The starting design is a 113-residue nanobody directed at a PIN domain-containing protein from Brachyspira.

Target sequence: MNNKLINVCCLPDTSAISCILSSQDNKLNIHEEERINSLRILKEEINDFVISALVIHELVLGLEEKYLKDDAFIIIMNYIKSYFNSLKIEPLGTKSLKKYREIYNENKFLNKDRAKHKVDALIISNASSYAELNADRYSDFWFLTEDKTMLKYKVNNLKIYSLSDAVKATGRLI

Starting nanobody: QVQLVESGGGLVQPGRSLRLSCAASGYTISFKIAAWYRQAPGKQRELVASINPSGGATYADSVKGRFTISRDNGKNTVYLQMNSLKPEDTAVYYCNVGLSKYWGQGTQVTVSS

Predicted structure:
Amino acid sequence: MNNKLINVCCLPDTSAISCILSSQDNKLNIHEEERINSLRILKEEINDFVISALVIHELVLGLEEKYLKDDAFIIIMNYIKSYFNSLKIEPLGTKSLKKYREIYNENKFLNKDRAKHKVDALIISNASSYAELNADRYSDFWFLTEDKTMLKYKVNNLKIYSLSDAVKATGRLI
Amino acid sequence: QVQLVESGGGLVQPGRSLRLSCAASGYTISFKIAAWYRQAPGKQRELVASINPSGGATYADSVKGRFTISRDNGKNTVYLQMNSLKPEDTAVYYCNVGLSKYWGQGTQVTVSS
Repeated sequence: MNNKLINVCCLPDTSAISCILSSQDNKLNIHEEERINSLRILKEEINDFVISALVIHELVLGLEEKYLKDDAFIIIMNYIKSYFNSLKIEPLGTKSLKKYREIYNENKFLNKDRAKHKVDALIISNASSYAELNADRYSDFWFLTEDKTMLKYKVNNLKIYSLSDAVKATGRLI
Repeated sequence: QVQLVESGGGLVQPGRSLRLSCAASGYTISFKIAAWYRQAPGKQRELVASINPSGGATYADSVKGRFTISRDNGKNTVYLQMNSLKPEDTAVYYCNVGLSKYWGQGTQVTVSS
């Protein structure tokens, strides 16, 4: 095991961390087990994780039910925060909206689902804005996704990794 | 199937204590988020307390410092210790485990002089 912490900020999207919630209703499949194991390894090597507030909202929408709407956000937020060593939930700001137009237009041909592309572009734009504002704190920013279309996106200040590729980038074995 | 049975409610005077229990059957709670909710007549159901698998707990502002959520994985049970009860705590209390959309019958807590 490498005892040196990597000076990287990780920014996972919904597909990268939804497995954390899947264990709550006994739906964990082999792929989700692999993702949870990858997250365990990553948090041993990397201290700082940042997620868009939109990711929390997407996770809450998956729970659909009038009895859990507002409370599900609080429960999920606190559970996800407790899962990582250091987690910041990053709200959308006007700087994210400027980056949104650039990222949306530069990657729009990678995803034919326009509604999905709009949301995906917004989430990664939020991550890119955070990376720009915090560029002096970290050697690199890793956007983590399990979405095959998102893995093809080009965003100049983010390295875009699957969980398994991020683990490889730490020098650890899965 | 999964069943949650809430118990421990009752009629108590202000300032007294109650301990609610939520016994789970049909699955284990060890790696599940657990929460207590309450619903007073004519009001929306509200979160009272939650506890994650690691033991970290969150409380509604109205109960912070007076209520304590806990879990006993060996007994497959979630608890809510309610101290310094007030009339405003009067409600049906519901347990939720694993972010389930299914709810039990709840247990009535009435705080009245």

Every structure and binding outcome here comes from prediction, and none has been measured. Residues are numbered sequentially along each chain, not by an antibody scheme.

The nanobody sits against target helices and their neighbouring loops. Its CDR1 holds target Gln24 and Asn26, with binder Ile33 also resting on target Ile75 and Tyr79. Its CDR2 meets target Asn78, Tyr79 and Ser82, while its framework residues Tyr37, Leu47 and Trp103 together cover target Leu68, Asp71 and Ile75.

## Candidate 1: I33N

The I33N change is predicted to hurt binding. In CDR1, Ile33 hydrogen-bonds to target Gln24 through its backbone and nestles against target Gln24, Ile75 and Tyr79. With polar asparagine there, no reliable pose emerges, so lost hydrophobic packing is only a possible explanation. The starting design remains the baseline, the best design so far.

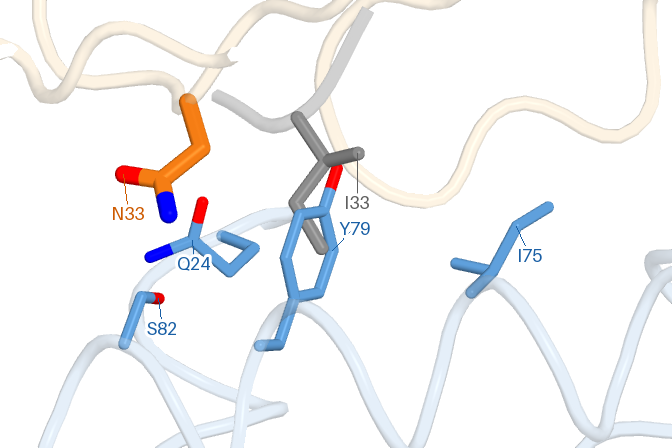
I33N near target Gln24, Ile75, Tyr79 and Ser82, with the old side chain gray, the new one orange and target residues blue. Dashes in these pictures mark polar contacts in a single prediction; the text counts only contacts that most of the models share.

## Candidate 2: T58V

In the model, T58V leaves the nanobody binding more tightly. Thr58 in CDR2 forms a hydrogen bond with target Asn78. Valine replaces the hydroxyl with a methyl group, giving up that bond to lie against target Ile74 and Asn78. This suggests that nonpolar contact is worth more here. T58V enters the baseline.

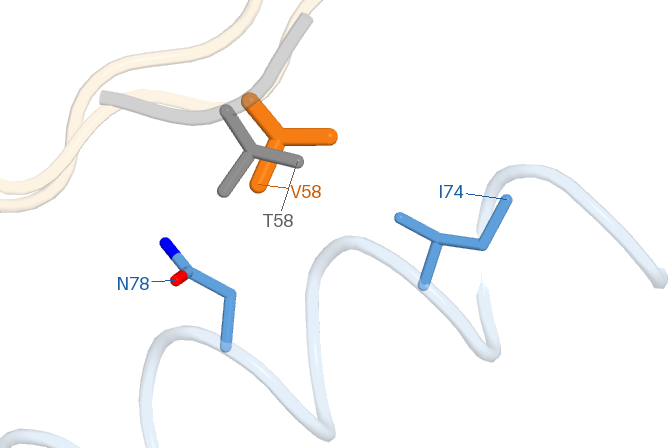
T58V beside target Ile74 and Asn78.

## Candidate 3: G56K

Judged against the baseline, G56K confers weaker predicted binding. Gly56 in CDR2 only grazes target Asn78, and lysine makes similarly faint contact with target Ser82. The long, charged side chain finds no salt bridge, though the contacts do not explain the decline. Glycine stays.

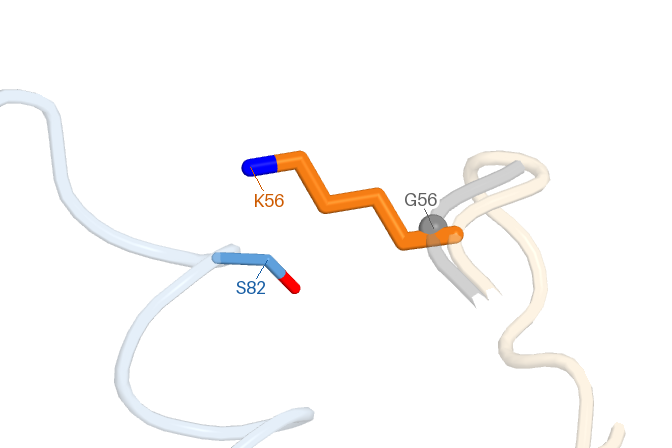
G56K with target Ser82.

## Candidate 4: V58I

With V58I in place, the binder is expected to match the baseline. Isoleucine covers the same target residues as valine, Ile74 and Asn78, so its extra carbon seems to add little. Binder Tyr37 and Asn96 lose contacts with target Tyr67 that arrived with T58V, at no evident net cost. Valine is retained.

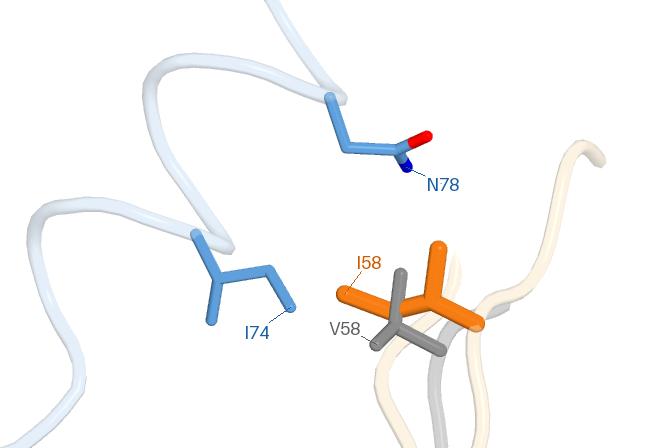
V58I next to target Ile74 and Asn78.

## Candidate 5: L99H

The L99H change badly hurts predicted binding. Leu99 in CDR3 leans on target Gln24 and Tyr67, whereas the histidine variant cannot be placed with confidence. A rigid, polar ring may be a poor substitute for an aliphatic side chain in this spot. The swap is dropped.

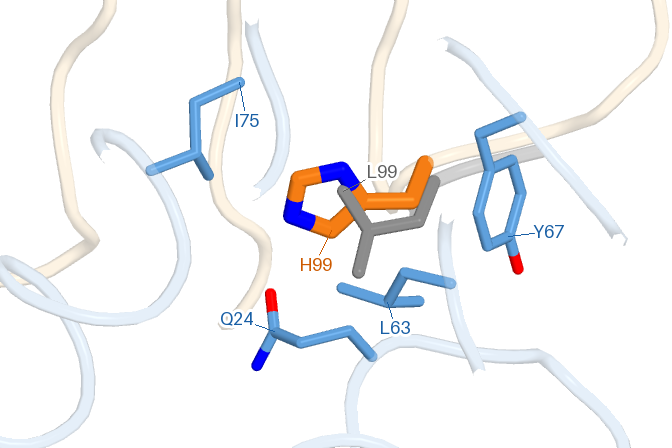
L99H among target Gln24, Leu63, Tyr67 and Ile75.

## Candidate 6: I33S

I33S is predicted to leave the nanobody binding less tightly. Serine preserves the backbone hydrogen bond to target Gln24 but loses isoleucine's packing against target Gln24, Ile75 and Tyr79. It may be too short to fill the space, and new CDR2 hydrogen bonds to target Asn78 apparently do not compensate. The baseline is unchanged.

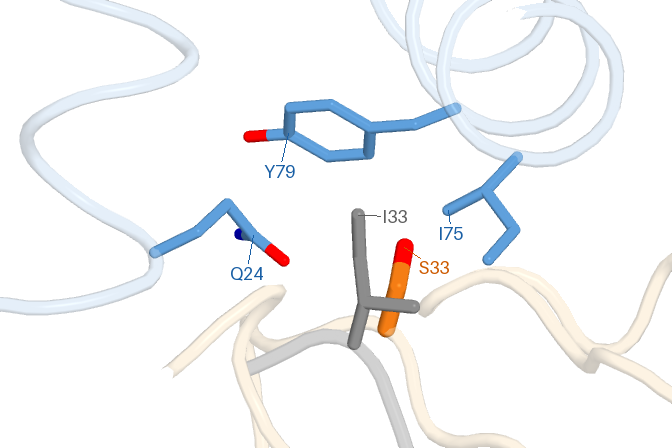
I33S with target Gln24, Ile75 and Tyr79.

## Candidate 7: S100Y

Compared with the baseline, S100Y confers improved binding in the model. Ser100 in CDR3 hardly reaches target Asp25 and Tyr67. Tyrosine settles against target Leu63, Tyr67 and Ala72, hydrogen-bonds to the Ala72 backbone, and bonds to Tyr67 through its own backbone.

A large ring with a polar tip plausibly uses surface that serine leaves empty. Nearby, binder Lys101 gains a salt bridge to target Asp25, and binder Tyr37 trades contact with target Tyr67 for a hydrogen bond to Asp71. The baseline becomes T58V+S100Y.

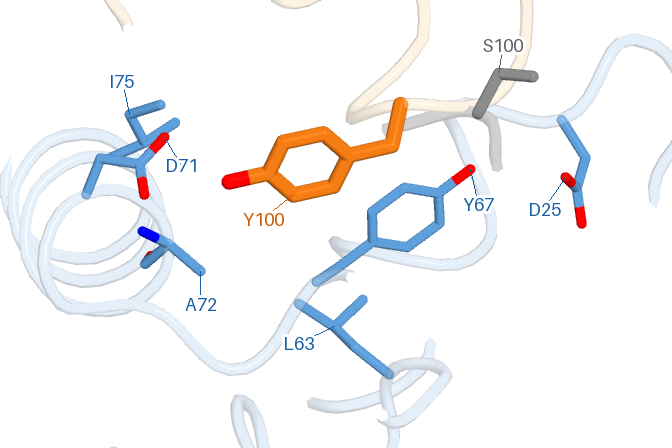
S100Y amid target Asp25, Leu63, Tyr67, Asp71, Ala72 and Ile75.

## Candidate 8: Y27F

With Y27F in place, predicted binding is about level with the baseline. Tyr27 in CDR1 hydrogen-bonds to the backbone of target Gln24 and touches target Asn26. Phenylalanine lacks the hydroxyl and keeps no consistent contact, which suggests that those interactions contribute little in this design. Tyrosine stays.

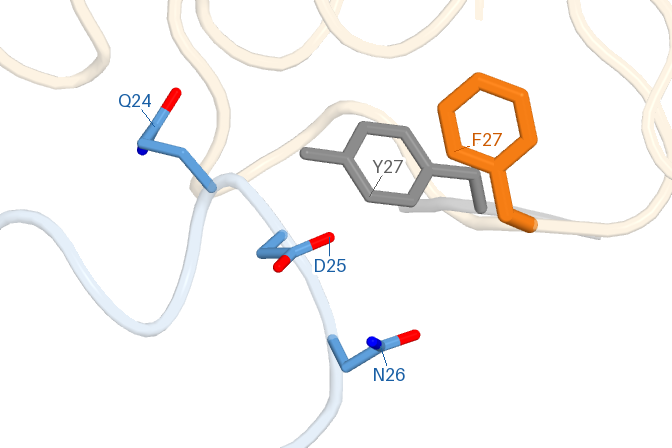
Y27F beside target Gln24, Asp25 and Asn26.

## Candidate 9: N52S

The N52S change is computed to be neutral for binding. Serine takes over both roles of this CDR2 asparagine, touching target Tyr79 and hydrogen-bonding to target Ser82. Elsewhere, CDR2 gains hydrogen bonds while CDR3 loses contacts, including the salt bridge to target Asp25, and these effects may cancel. The swap is not kept.

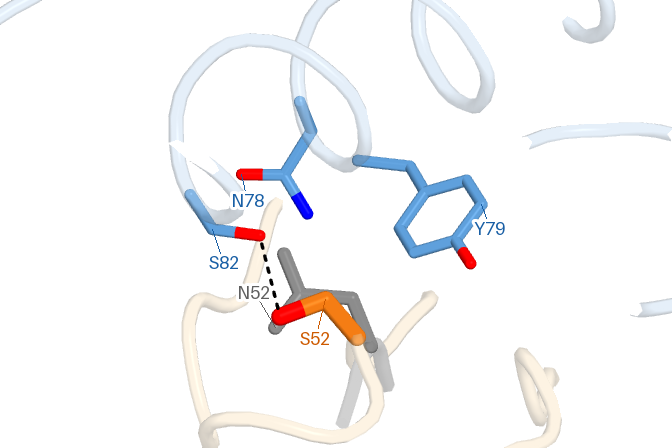
N52S near target Asn78, Tyr79 and Ser82.

## Candidate 10: N52E

N52E is expected to leave the nanobody binding about as tightly. Glutamate maintains the hydrogen bond to target Ser82 but no longer rests on target Tyr79. Position 52 therefore appears to tolerate polar side chains of different lengths, even a charged one. The baseline keeps asparagine.

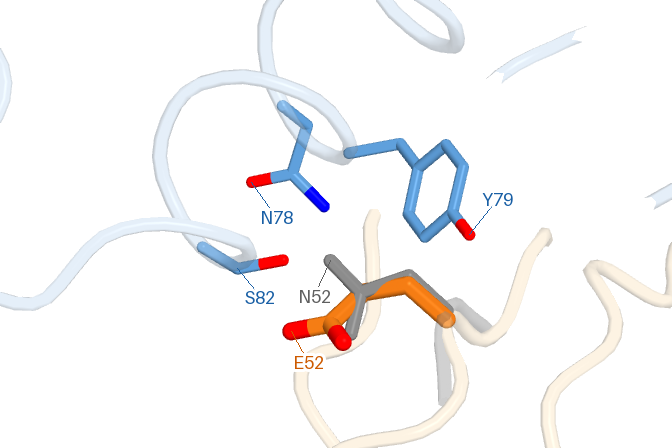
N52E near target Asn78, Tyr79 and Ser82.

## Candidate 11: I33N

Judged against the current baseline, T58V+S100Y, I33N confers improved predicted binding. Asparagine keeps the backbone bond to target Gln24 and gives up isoleucine's packing, so its own contacts do not explain the gain. The benefit may come through binder Asn52, which loses its hydrogen bond to target Ser82 but now bonds to the backbone of target Asn78 and lies against both residues.

The same swap was unfavorable in the starting design, so its effect seems to depend on one or both of the swaps adopted since. The baseline becomes I33N+T58V+S100Y.

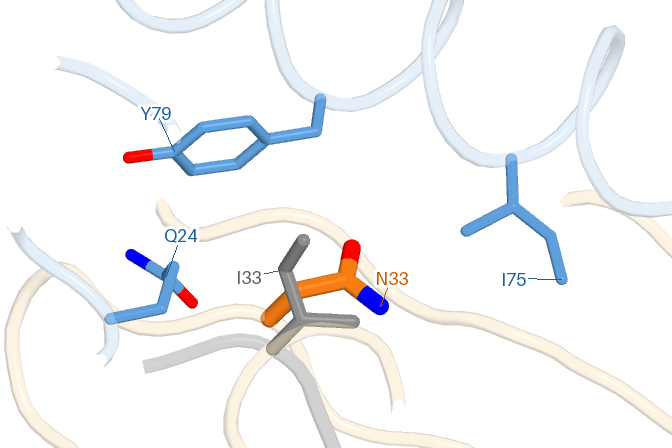
I33N with target Gln24, Ile75 and Tyr79.

## Candidate 12: S50E

With S50E in place, the binder is predicted to fall far below the baseline. Ser50 in CDR2 sits against target Ile75, while glutamate finds no stable partner. Binder Leu47 also loses Ile75, and backbone hydrogen bonds to target Gln24 and Lys69 disappear. A likely cause is the cost of placing an unpaired charge beside a hydrophobic side chain. The swap is discarded.

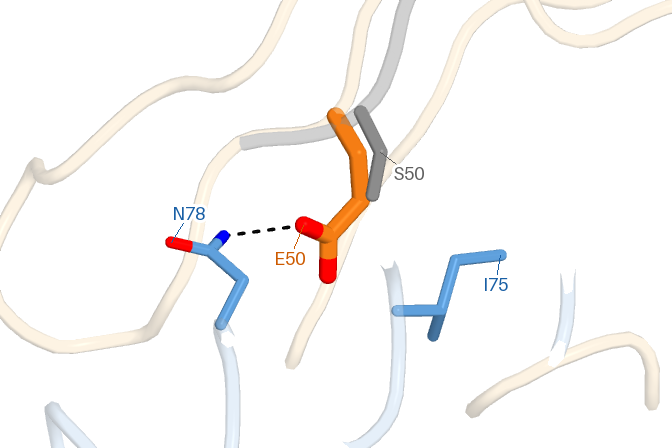
S50E beside target Ile75 and Asn78.

## Candidate 13: L99T

The L99T change severely hurts modelled binding. In this baseline, binder Leu99 fits against target Gln24, Ile76 and Tyr79. Threonine is shorter and more polar, and like histidine it yields no dependable pose. Together, the two swaps suggest that the site needs leucine's shape and hydrophobicity. Leucine stays.

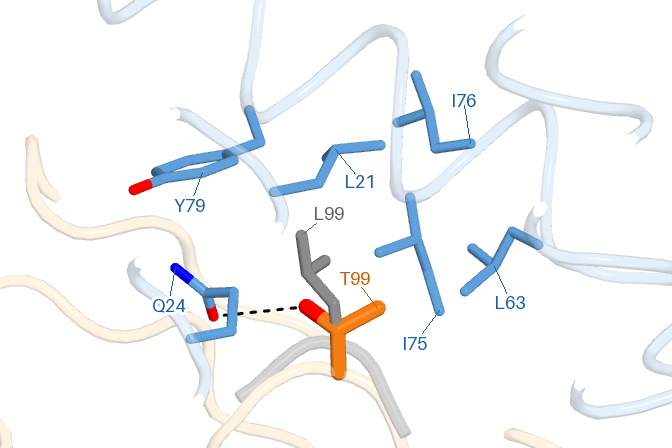
L99T among target Leu21, Gln24, Leu63, Ile75, Ile76 and Tyr79.

## Candidate 14: S50H

By prediction, S50H leaves the nanobody binding more tightly. Histidine retains serine's contact with target Ile75 and extends to target Asn78, adding both packing and a hydrogen bond. Binder Asn33 and Tyr37 gain hydrogen bonds to target Gln24 and Asp71 respectively, although binder Arg45 and Leu47 lose contacts.

Position 50 evidently has room for a larger residue. Unlike glutamate, histidine can readily stay neutral, which may suit this partly nonpolar surface. S50H joins the baseline.

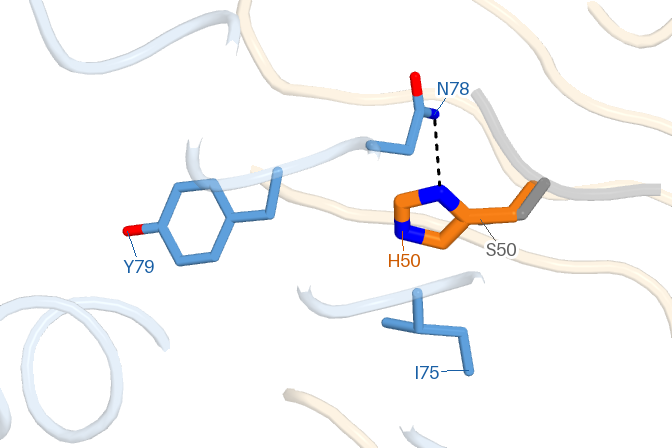
S50H with target Ile75, Asn78 and Tyr79.

## Candidate 15: N33W

Relative to the baseline, N33W confers greatly diminished predicted binding. Binder Asn33 now touches target Tyr79 and bonds to target Gln24 through both backbone and side chain. Tryptophan keeps the backbone bond and spreads over target Gln24, Asn78, Tyr79 and Ser82.

However, the pose shifts: binder Val2 and Tyr27 leave target Asn26, and binder Tyr37 loses its bond to target Asp71. The bulky ring probably wins local contact by displacing the rest of the nanobody. Asparagine is retained.

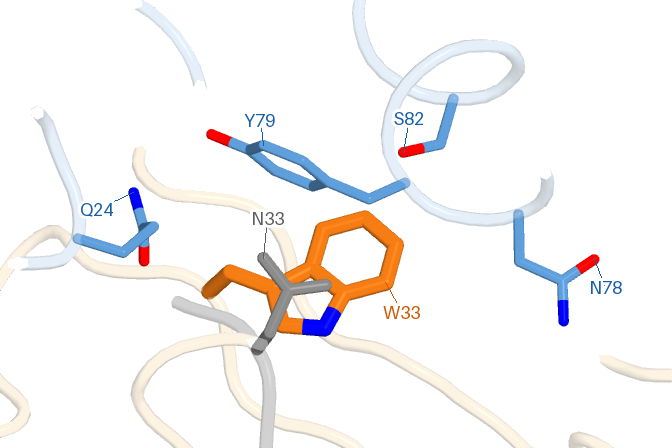
N33W amid target Gln24, Asn78, Tyr79 and Ser82.

## Candidate 16: G56N

With G56N in place, the binder is computed to match the baseline. Gly56 in CDR2 now hydrogen-bonds to target Asn78 through its backbone, and asparagine does the same. The added side chain makes no contact of its own, which may be why little changes. Glycine stays.

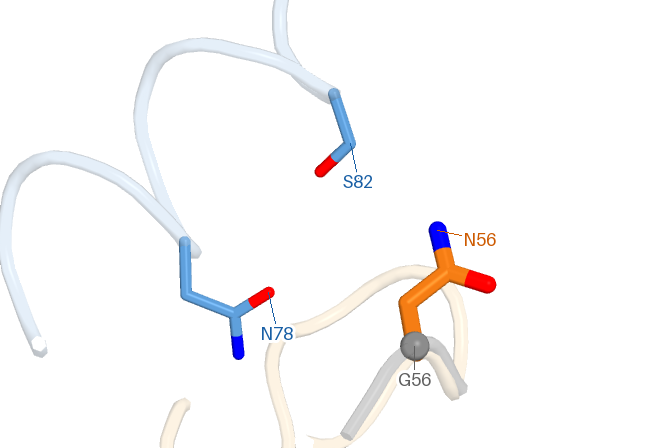
G56N next to target Asn78 and Ser82.

## The resulting design

The best design overall is I33N+S50H+T58V+S100Y. It is predicted to bind far better than the starting nanobody, and its interface is modelled with confidence.

Final nanobody: QVQLVESGGGLVQPGRSLRLSCAASGYTISFKNAAWYRQAPGKQRELVAHINPSGGAVYADSVKGRFTISRDNGKNTVYLQMNSLKPEDTAVYYCNVGLYKYWGQGTQVTVSS

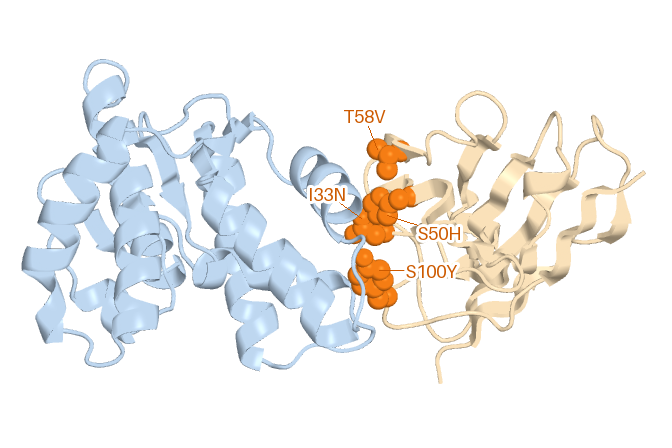
The whole final complex, with the target pale blue, the binder pale orange and the side chains of I33N+S50H+T58V+S100Y as orange spheres.

## What this target wants

In CDR3, the predictions favor hydrophobic and aromatic side chains. Binder Leu99 ends up against target Leu21, Gln24, Leu63 and Tyr79, and both of its more polar replacements are very costly. Binder Tyr100 covers the surface around target Leu63, Tyr67 and Ile75 while hydrogen-bonding to target Asp71 and the Ala72 backbone. Binder Lys101 pairs with target Asp25, though no swap tests that position.

In CDR2, they favor residues that cover target Ile74, Ile75 and Asn78: valine or isoleucine at binder position 58, and histidine at 50, where it can both pack and hydrogen-bond. In CDR1, position 33 does best with a medium-sized residue beside target Gln24, with asparagine preferred to isoleucine once T58V+S100Y is present.

The predictions argue against glutamate at binder position 50, lysine at 56, and either small serine or bulky tryptophan at 33. They are largely indifferent to Y27F, N52S, N52E and G56N. Added contact appears to help only when the overall pose survives, and a rejected swap can be worth revisiting after the interface has changed.